# Weighing edits to a minibinder against a DUF2249 protein

The target is a DUF2249 domain-containing protein from Bdellovibrionales.

Target sequence: MKEFVIEAQKIEPMHRHSYIFESFDNLEGGDSLVIVNNHDPLPLLRQFGESRPNQFVDEYLEKGPNVWKLRLTKKKKEGCCGFCE

Starting binder sequence: PGPADLVNEDNIEEIAKELFERIKELAEADPKFEKLLELISEKDLKKLLEEALREIAKEHGGKGSKWDAFDVIWDPLVAFVEEQEAKEAAAAQ

Here is the predicted structure of the unmutated complex.
Amino acid sequence: MKEFVIEAQKIEPMHRHSYIFESFDNLEGGDSLVIVNNHDPLPLLRQFGESRPNQFVDEYLEKGPNVWKLRLTKKKKEGCCGFCE
Amino acid sequence: PGPADLVNEDNIEEIAKELFERIKELAEADPKFEKLLELISEKDLKKLLEEALREIAKEHGGKGSKWDAFDVIWDPLVAFVEEQEAKEAAAAQ
């Protein structure tokens, strides 16, 4: 399992969401993305919940007030056919 | 819908209301946004958000997503709060 860290404040604001979503989409199942921010990334988390339902597990590693860390772990997809599923 | 996620002159008021509601929600857990709501009246903050979104819509010709616009707006709001907190801490010492 790999964990990738993104410091959101180092990314230009207009590219920040696209970079984060692209990074998540490139994860393998079981890998994690940690978003480091200077404020609560709740809007980002809601956007993930709306656009990628059931694809991740979220966990706050740090809850401010100055540093916020949100881990998003990509779920492995279950097999859709075969005798084991 | 996807078009509703783009910031343009036709939806600035709606997006500003959404952004304001997000700020209120953030203030429940994030002290920086709680402080922000102490520093700026609700009416003034809504007006500020509308003006900021209008400028973003003009700069990007309606192609910028509201989520990216929120990030553009978050940075100076957080910086404003941090500046005020530093001023208050210095005055209290």

Nothing here is measured in a lab: every structure and every outcome is a computed prediction.

## 1. Valine in place of Lys32

Lys32, in the binder's second helix, hydrogen-bonds to the target's Asn66. Does valine in its place impair binding?

Yes, predicted binding is impaired, and the starting design remains the incumbent, the best design so far. The mutant cannot be placed on the target with confidence. Valine's side chain cannot form a hydrogen bond, so the loss of that link is a likely cause.

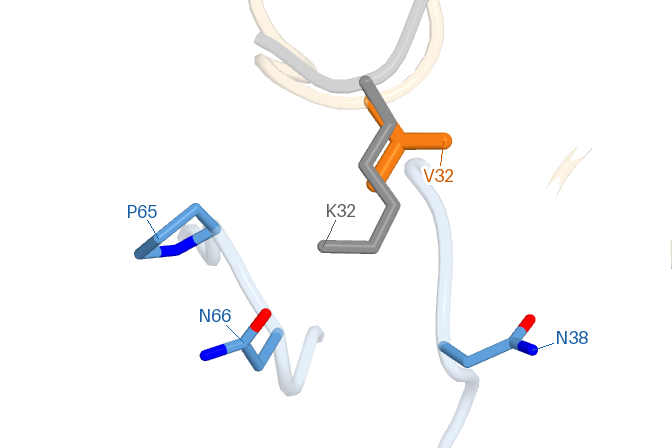
Valine in place of Lys32, laid onto the earlier design's pose, with the old side chain gray, the new one orange and the target's Asn38, Pro65 and Asn66 blue. Here and below, any dashes link polar atoms that lie close in one sampled model; the text counts only contacts that most of the models share.

## 2. Isoleucine in place of Asp30

The binder's loop residue Asp30 hydrogen-bonds to the backbone of the target's Asp40 and rests against that residue and Trp68. Would isoleucine here be worth keeping?

No, computed binding declines, and no reliable arrangement of the complex emerges. Isoleucine could offer nonpolar contact, but its side chain cannot accept a hydrogen bond, which may be what anchors this loop.

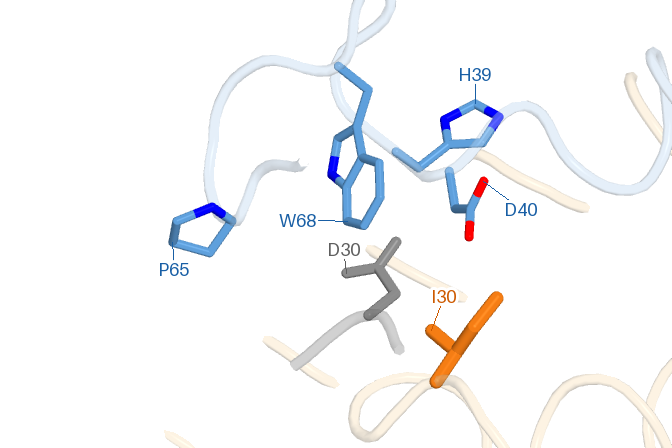
Isoleucine in place of Asp30, with the target's His39, Asp40, Pro65 and Trp68.

## 3. Tryptophan in place of Asp68

Asp68, in the binder's fourth helix, lies against the target's Met14. Would tryptophan in its place bind any differently from the incumbent?

Yes, it is predicted to bind more weakly, and its position on the target is uncertain. Aromatic rings often pair well with methionine, but this one may be too bulky for the site, or the aspartate's charge may matter.

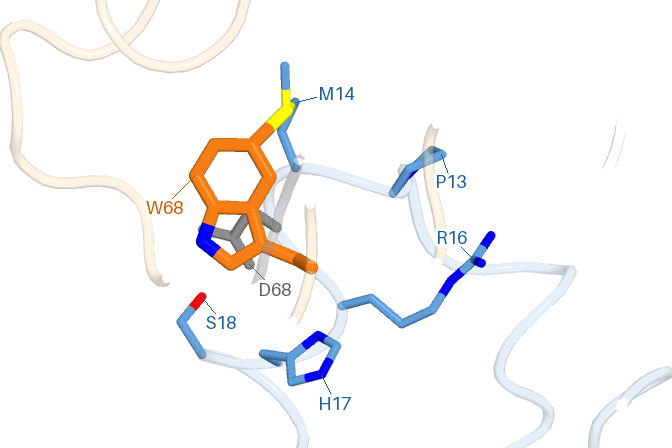
Tryptophan in place of Asp68, with target residues including Met14, Arg16 and His17.

## 4. Lysine in place of Phe33

Phe33, in the binder's second helix, presses against the target's His39. Does lysine in its place make a better binder, a worse one or an equivalent?

A worse one, by prediction, with no dependable model of the bound state. Phenylalanine offers histidine a flat, rigid surface, which a flexible, charged chain probably cannot reproduce.

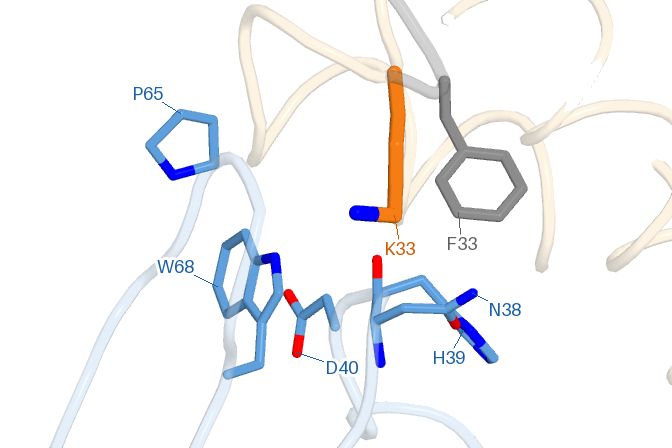
Lysine in place of Phe33, laid onto the earlier design's pose, with target residues including His39, Asp40 and Trp68.

## 5. Leucine in place of Ala29

Ala29, in the binder's first helix, only grazes the target's Asp40 and Trp68. Suppose leucine takes its place: what happens to binding?

Predicted binding decreases, and the complex is too uncertain to show new contacts. One possibility is that leucine crowds the charged target Asp40 with nonpolar bulk while giving it no polar partner.

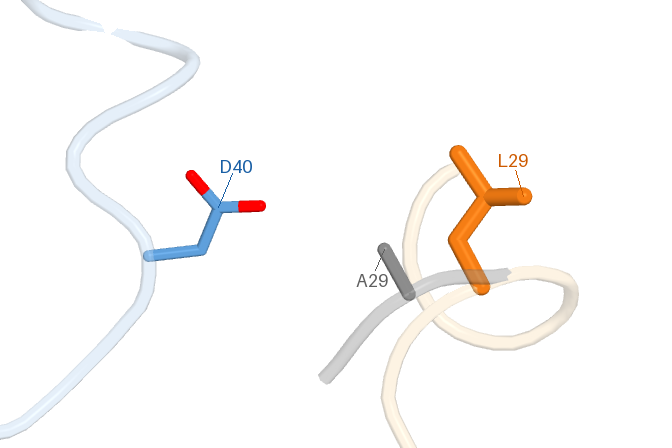
Leucine in place of Ala29, with the target's Asp40.

## 6. Tyrosine in place of Asp68

The incumbent's Asp68 touches the target's Met14. Does tyrosine in its place impair binding?

Yes, modelled binding is impaired, and the mutant finds no convincing seat on the target. Tyrosine and tryptophan both replace a small acid with a large aromatic group, so these mutants cannot tell us whether the added bulk or the lost charge is responsible.

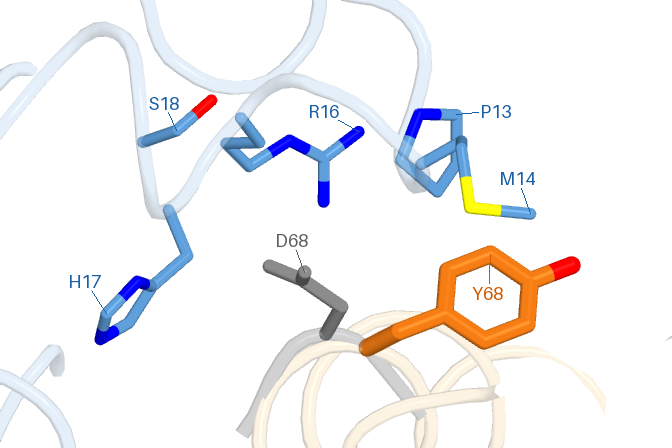
Tyrosine in place of Asp68, with target residues including Pro13, Met14 and His17.

## 7. Asparagine in place of Asp75

Asp75, in the binder's fourth helix, forms a salt bridge with the target's Arg16. If asparagine were adopted here, would it be worth keeping?

No, predicted binding declines, and the binder's placement becomes doubtful. Asparagine has nearly the size and shape of aspartate but is neutral, which points to the negative charge as the useful feature opposite this arginine.

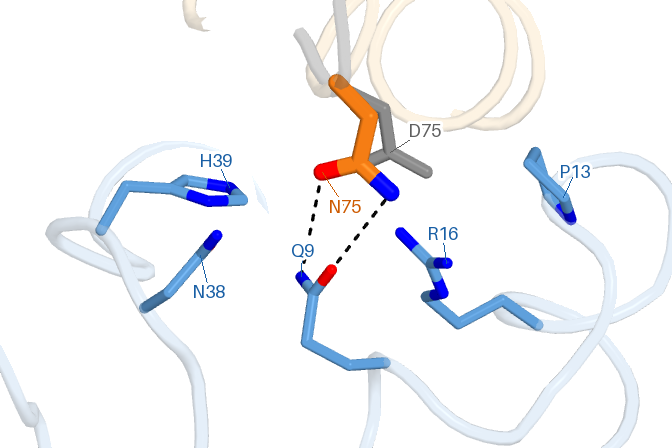
Asparagine in place of Asp75, with target residues including Pro13, Arg16 and His39.

## 8. Arginine in place of Ala29

The binder's small Ala29 scarcely reaches the target's Asp40 and Trp68. Would arginine in its place change how the binder holds the target?

Yes, it is predicted to bind more strongly, and this mutant becomes the incumbent. Arg29 forms a salt bridge with the target's Asp40, lies along its Leu42 and hydrogen-bonds to its Tyr60. Since leucine fares worse here, extra size alone seems insufficient. Arginine probably suits this mixed patch because it combines a long hydrocarbon stem with a positive, hydrogen-bonding tip.

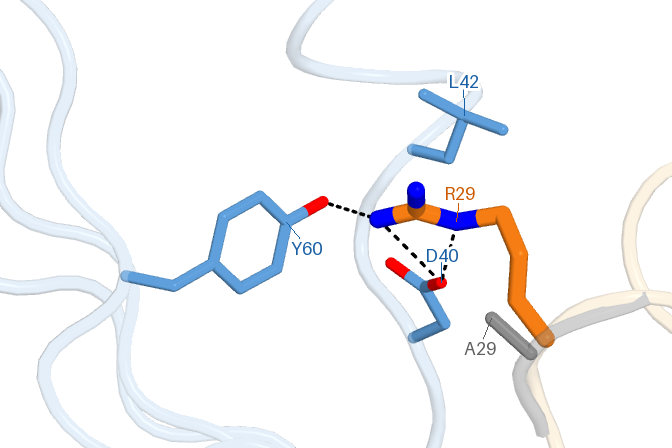
Arginine in place of Ala29, with the target's Asp40, Leu42 and Tyr60.

## 9. Arginine in place of Lys32

In the new incumbent, Lys32 hydrogen-bonds to the target's Asn66 and to the backbone of its Pro65. With arginine here, is the binder better, worse or equivalent?

Far worse in the prediction, with no trustworthy bound arrangement. Arginine preserves the positive charge, so charge is not enough. Taken with the valine mutant, this suggests that the site favors lysine's particular reach and compact amino group.

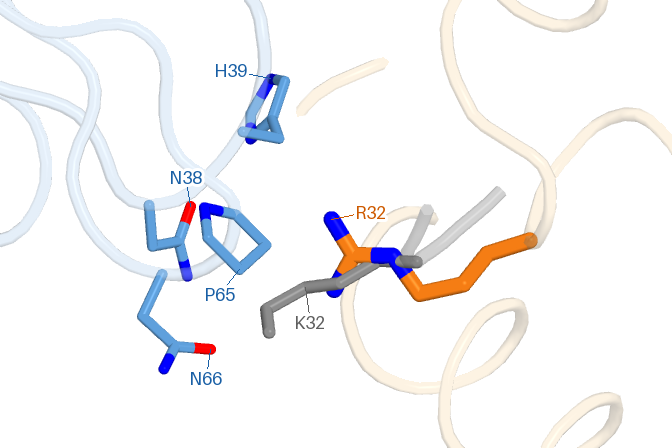
Arginine in place of Lys32, with the target's Asn38, His39, Pro65 and Asn66.

## 10. Tyrosine in place of His60

His60, in the binder's third helix, leans on the target's Met14. What happens to binding if tyrosine is introduced here?

Computed binding decreases, so histidine stays. The binder's new tyrosine still leans on the same methionine, and the contacts do not explain the decline.

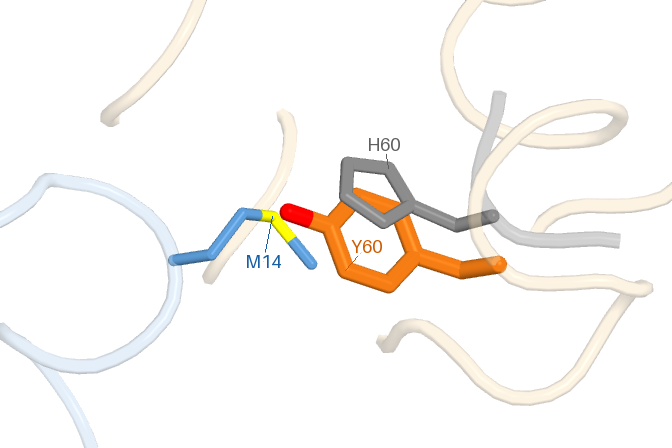
Tyrosine in place of the binder's His60, with the target's Met14.

## 11. Isoleucine in place of Trp74

Trp74, in the binder's fourth helix, sits against the target's His39 and Pro43. Does isoleucine in its place impair binding?

No, it improves predicted binding, and the edit joins Arg29 in the incumbent. Ile74 keeps the contact with the target's His39 and gives up the one with Pro43. A smaller nonpolar side chain may let the helix settle more comfortably, though the contacts alone do not account for the gain.

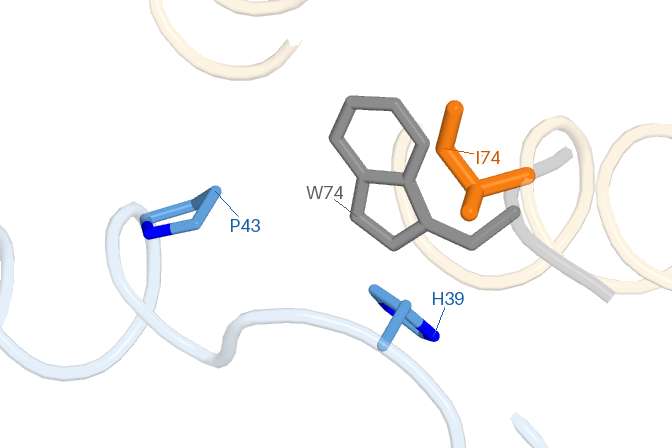
Isoleucine in place of Trp74, with the target's His39 and Pro43.

## 12. Leucine in place of Arg22

Arg22, in the binder's first helix, lies close to the target's Arg46. Would leucine in its place be worth keeping?

Yes, predicted binding improves greatly, and the edit is carried forward. Leu22 nestles against the target's Leu42 and Pro43. Elsewhere, the binder's Leu26 gains contact with target Leu42 and its Trp67 with target Pro43, although its Asp5 now approaches the similarly charged target Glu50. The likely benefit is twofold: repulsion between the arginines disappears, and a nonpolar patch gains a matching partner.

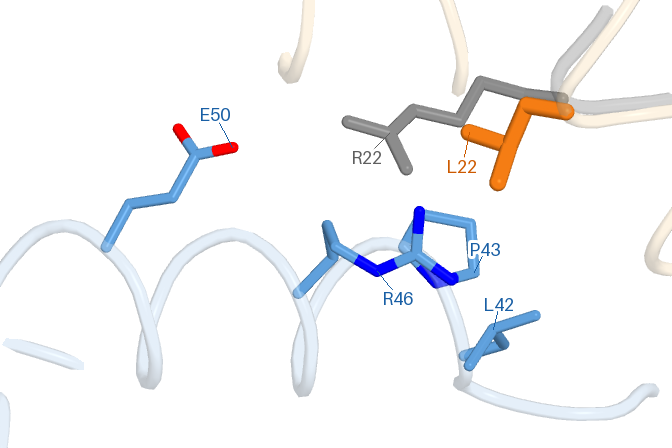
Leucine in place of Arg22, with the target's Leu42, Pro43, Arg46 and Glu50.

## 13. Isoleucine in place of Gly64

Gly64, in a binder loop, just brushes the target's Met14. Would a mutant with isoleucine here bind any differently from the incumbent?

Yes, more strongly according to the prediction, and it takes over as the incumbent. Ile64 packs against Met14, plausibly covering nonpolar target surface that glycine leaves open. Other contacts shift too: the binder's Trp67 leaves target His17 and meets Glu50, while the binder's Phe70 loses touch with target Pro43.

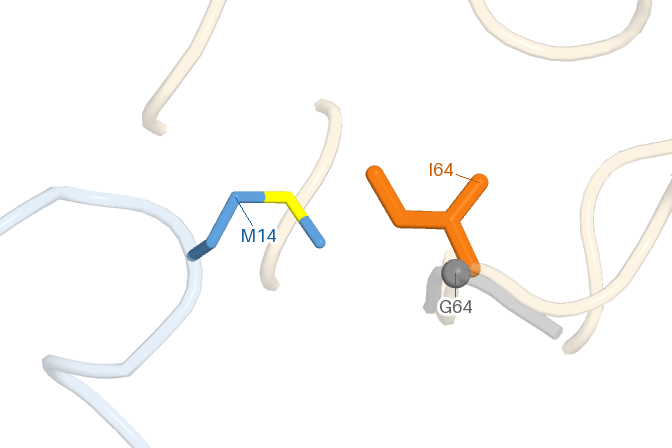
Isoleucine in place of Gly64, with the target's Met14.

## 14. Leucine in place of Phe33

The incumbent's Phe33 rests on the target's His39. Does leucine in its place give a better, worse or equivalent binder?

A far worse one, as modelled. Leu33 hardly reaches that histidine. The binder's Pro31 gains contact with target Pro65, but its Leu22, Trp67 and Ile74 lose contact with the target's Leu42, Glu50 and His39, respectively. Being nonpolar is apparently not enough here, and the aromatic ring may help seat the wider interface.

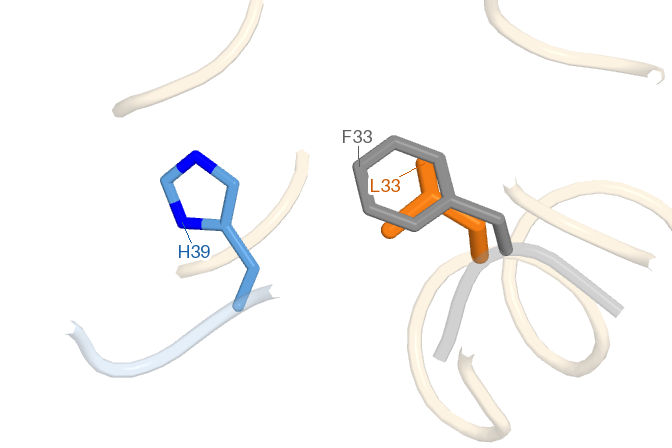
Leucine in place of Phe33, with the target's His39.

## 15. Threonine in place of Trp67

Trp67, in the binder's fourth helix, spreads across the target's Pro43, Arg46, Gln47 and Glu50. Suppose threonine replaces it: what happens to binding?

Predicted binding decreases. Thr67 touches the target's His17 and Gln47, and the binder's Leu22 slips off target Leu42. A small side chain probably cannot cover this stretch of target helix as tryptophan's broad rings do.

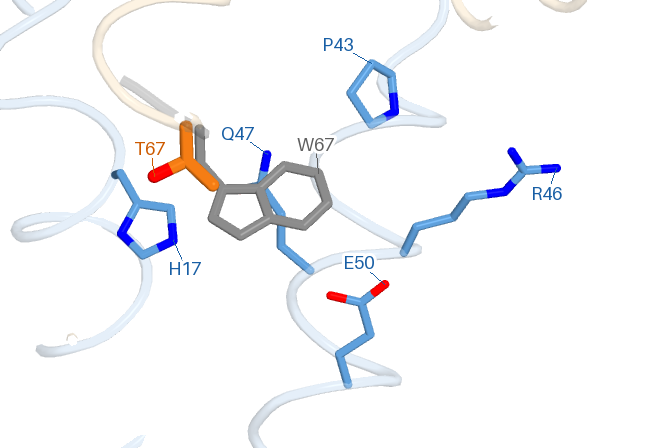
Threonine in place of Trp67, with the target's His17, Pro43, Arg46, Gln47 and Glu50.

## 16. Valine in place of Asp75

The incumbent's Asp75 pairs with the target's Arg16 in a salt bridge. Does valine in its place impair binding?

Yes, computed binding is impaired. Val75 finds the target's Pro13, but the salt bridge is gone, as is the one between the binder's Asp71 and the same arginine. As with asparagine, removing the charge seems costly, and the new nonpolar contact does not make up for it.

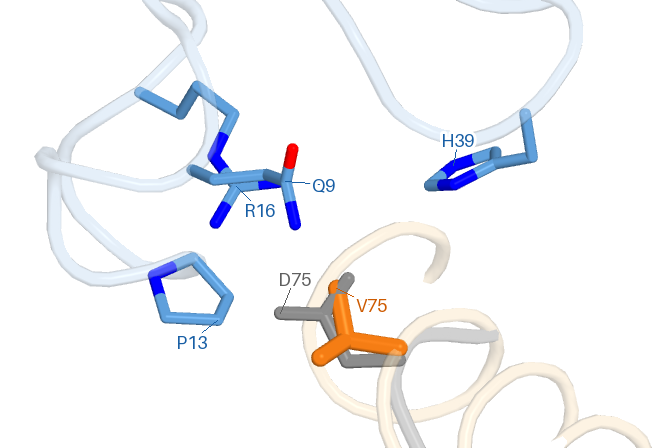
Valine in place of Asp75, with the target's Gln9, Pro13, Arg16 and His39.

## 17. Proline in place of Asp75

Asp75 makes its salt bridge to the target's Arg16 from within a binder helix. If proline were adopted here, would it be worth keeping?

No, predicted binding declines sharply. Pro75 makes only glancing contact with that arginine, and the binder's Trp67 parts from target Glu50. Proline lacks both the charge and the backbone hydrogen that a helix uses for bonding, so it may disturb the helix as well as removing the salt bridge.

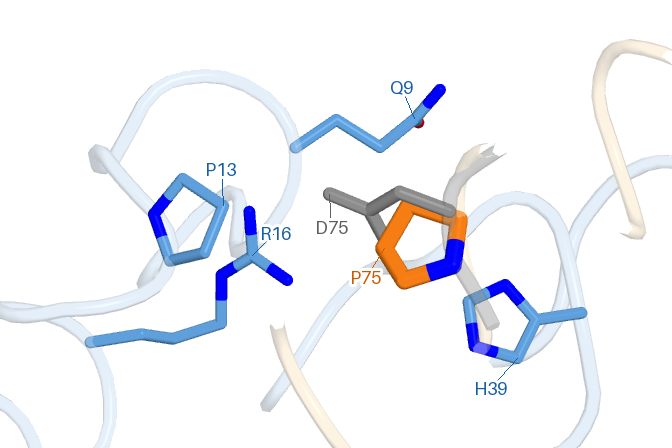
Proline in place of Asp75, with the target's Gln9, Pro13, Arg16 and His39.

## 18. Glutamine in place of Phe33

The ring of the binder's Phe33 meets the target's His39. Would glutamine here leave binding any different from the incumbent's?

Yes, it is predicted to be far weaker. Gln33 only skims the histidine. The binder's Leu22 and Glu25 lose target Leu42, and its Trp67 loses Glu50, while its Pro31 and Phe70 pick up the target's Pro65 and Pro43, respectively. Charged, nonpolar and polar replacements all fall short, which suggests that the ring itself matters.

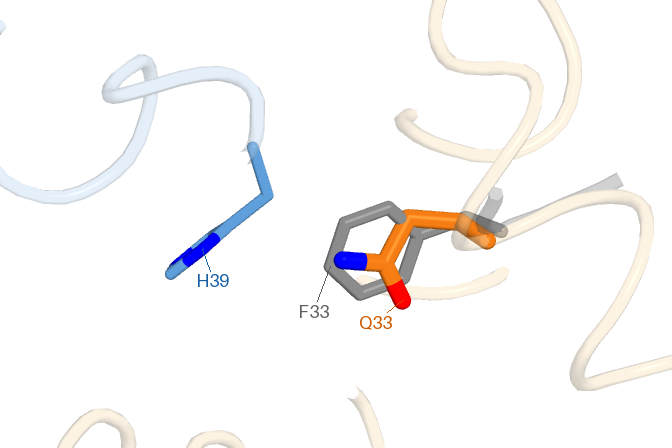
Glutamine in place of Phe33, with the target's His39.

## 19. Isoleucine in place of Val72

Val72, in the binder's fourth helix, touches the target's Pro13 and Met14. With isoleucine in its place, is the binder better, worse or equivalent?

About equivalent in predicted binding, so the incumbent keeps valine. Ile72 stays against the target's Met14 but no longer packs against Pro13. Both side chains are branched and nonpolar, which probably explains why the exchange matters so little.

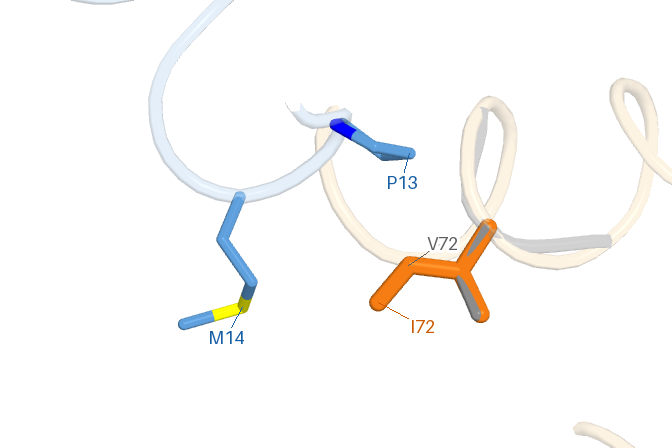
Isoleucine in place of Val72, with the target's Pro13 and Met14.

## What this target wants from a binder

The best design overall is mutant 13, which carries leucine in place of Arg22, arginine in place of Ala29, isoleucine in place of Gly64 and isoleucine in place of Trp74. It is predicted to bind far better than the start, and its interface is modelled with confidence.

Its sequence: PGPADLVNEDNIEEIAKELFELIKELAERDPKFEKLLELISEKDLKKLLEEALREIAKEHGGKISKWDAFDVIIDPLVAFVEEQEAKEAAAAQ

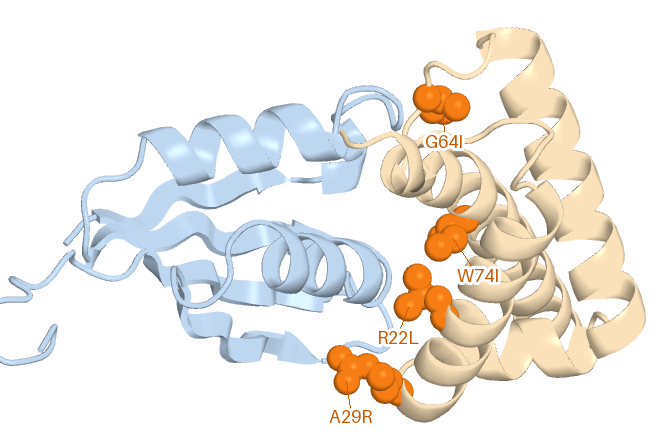
The whole final complex, with the target pale blue, the binder pale orange and the side chains that differ from the start as orange spheres.

The predictions favor nonpolar side chains over the target's nonpolar patches. The binder's Leu22 and Leu26 cover target Leu42 and Pro43, with the broad Trp67 alongside. The binder's Ile64 and Val72 join its His60 around target Met14, and isoleucine serves about as well at position 72. Against the target's His39, the favored set is the binder's aromatic Phe33 with the smaller Ile74 and Val78.

Around these patches, the predictions favor closely matched polar partners: Arg29 for the target's Asp40 and Tyr60, Asp75 for its Arg16, Asp30 for the backbone of its Asp40, and Lys32 for its Asn66. The binder's Glu25 and Asp71 also form salt bridges, with target Arg46 and Arg16 respectively, though no mutant tests them.

On the binder, the predictions argue against a positive charge at position 22, leucine at 29, tyrosine at 60, large aromatics at 68 and tryptophan at 74. They also disfavor shrinking Trp67 to threonine or trading the hydrogen bonds of Asp30 and Lys32 for nonpolar contact. Above all, they favor keeping the ring at 33, lysine rather than arginine at 32, and the negative charge at 75, where proline is especially costly.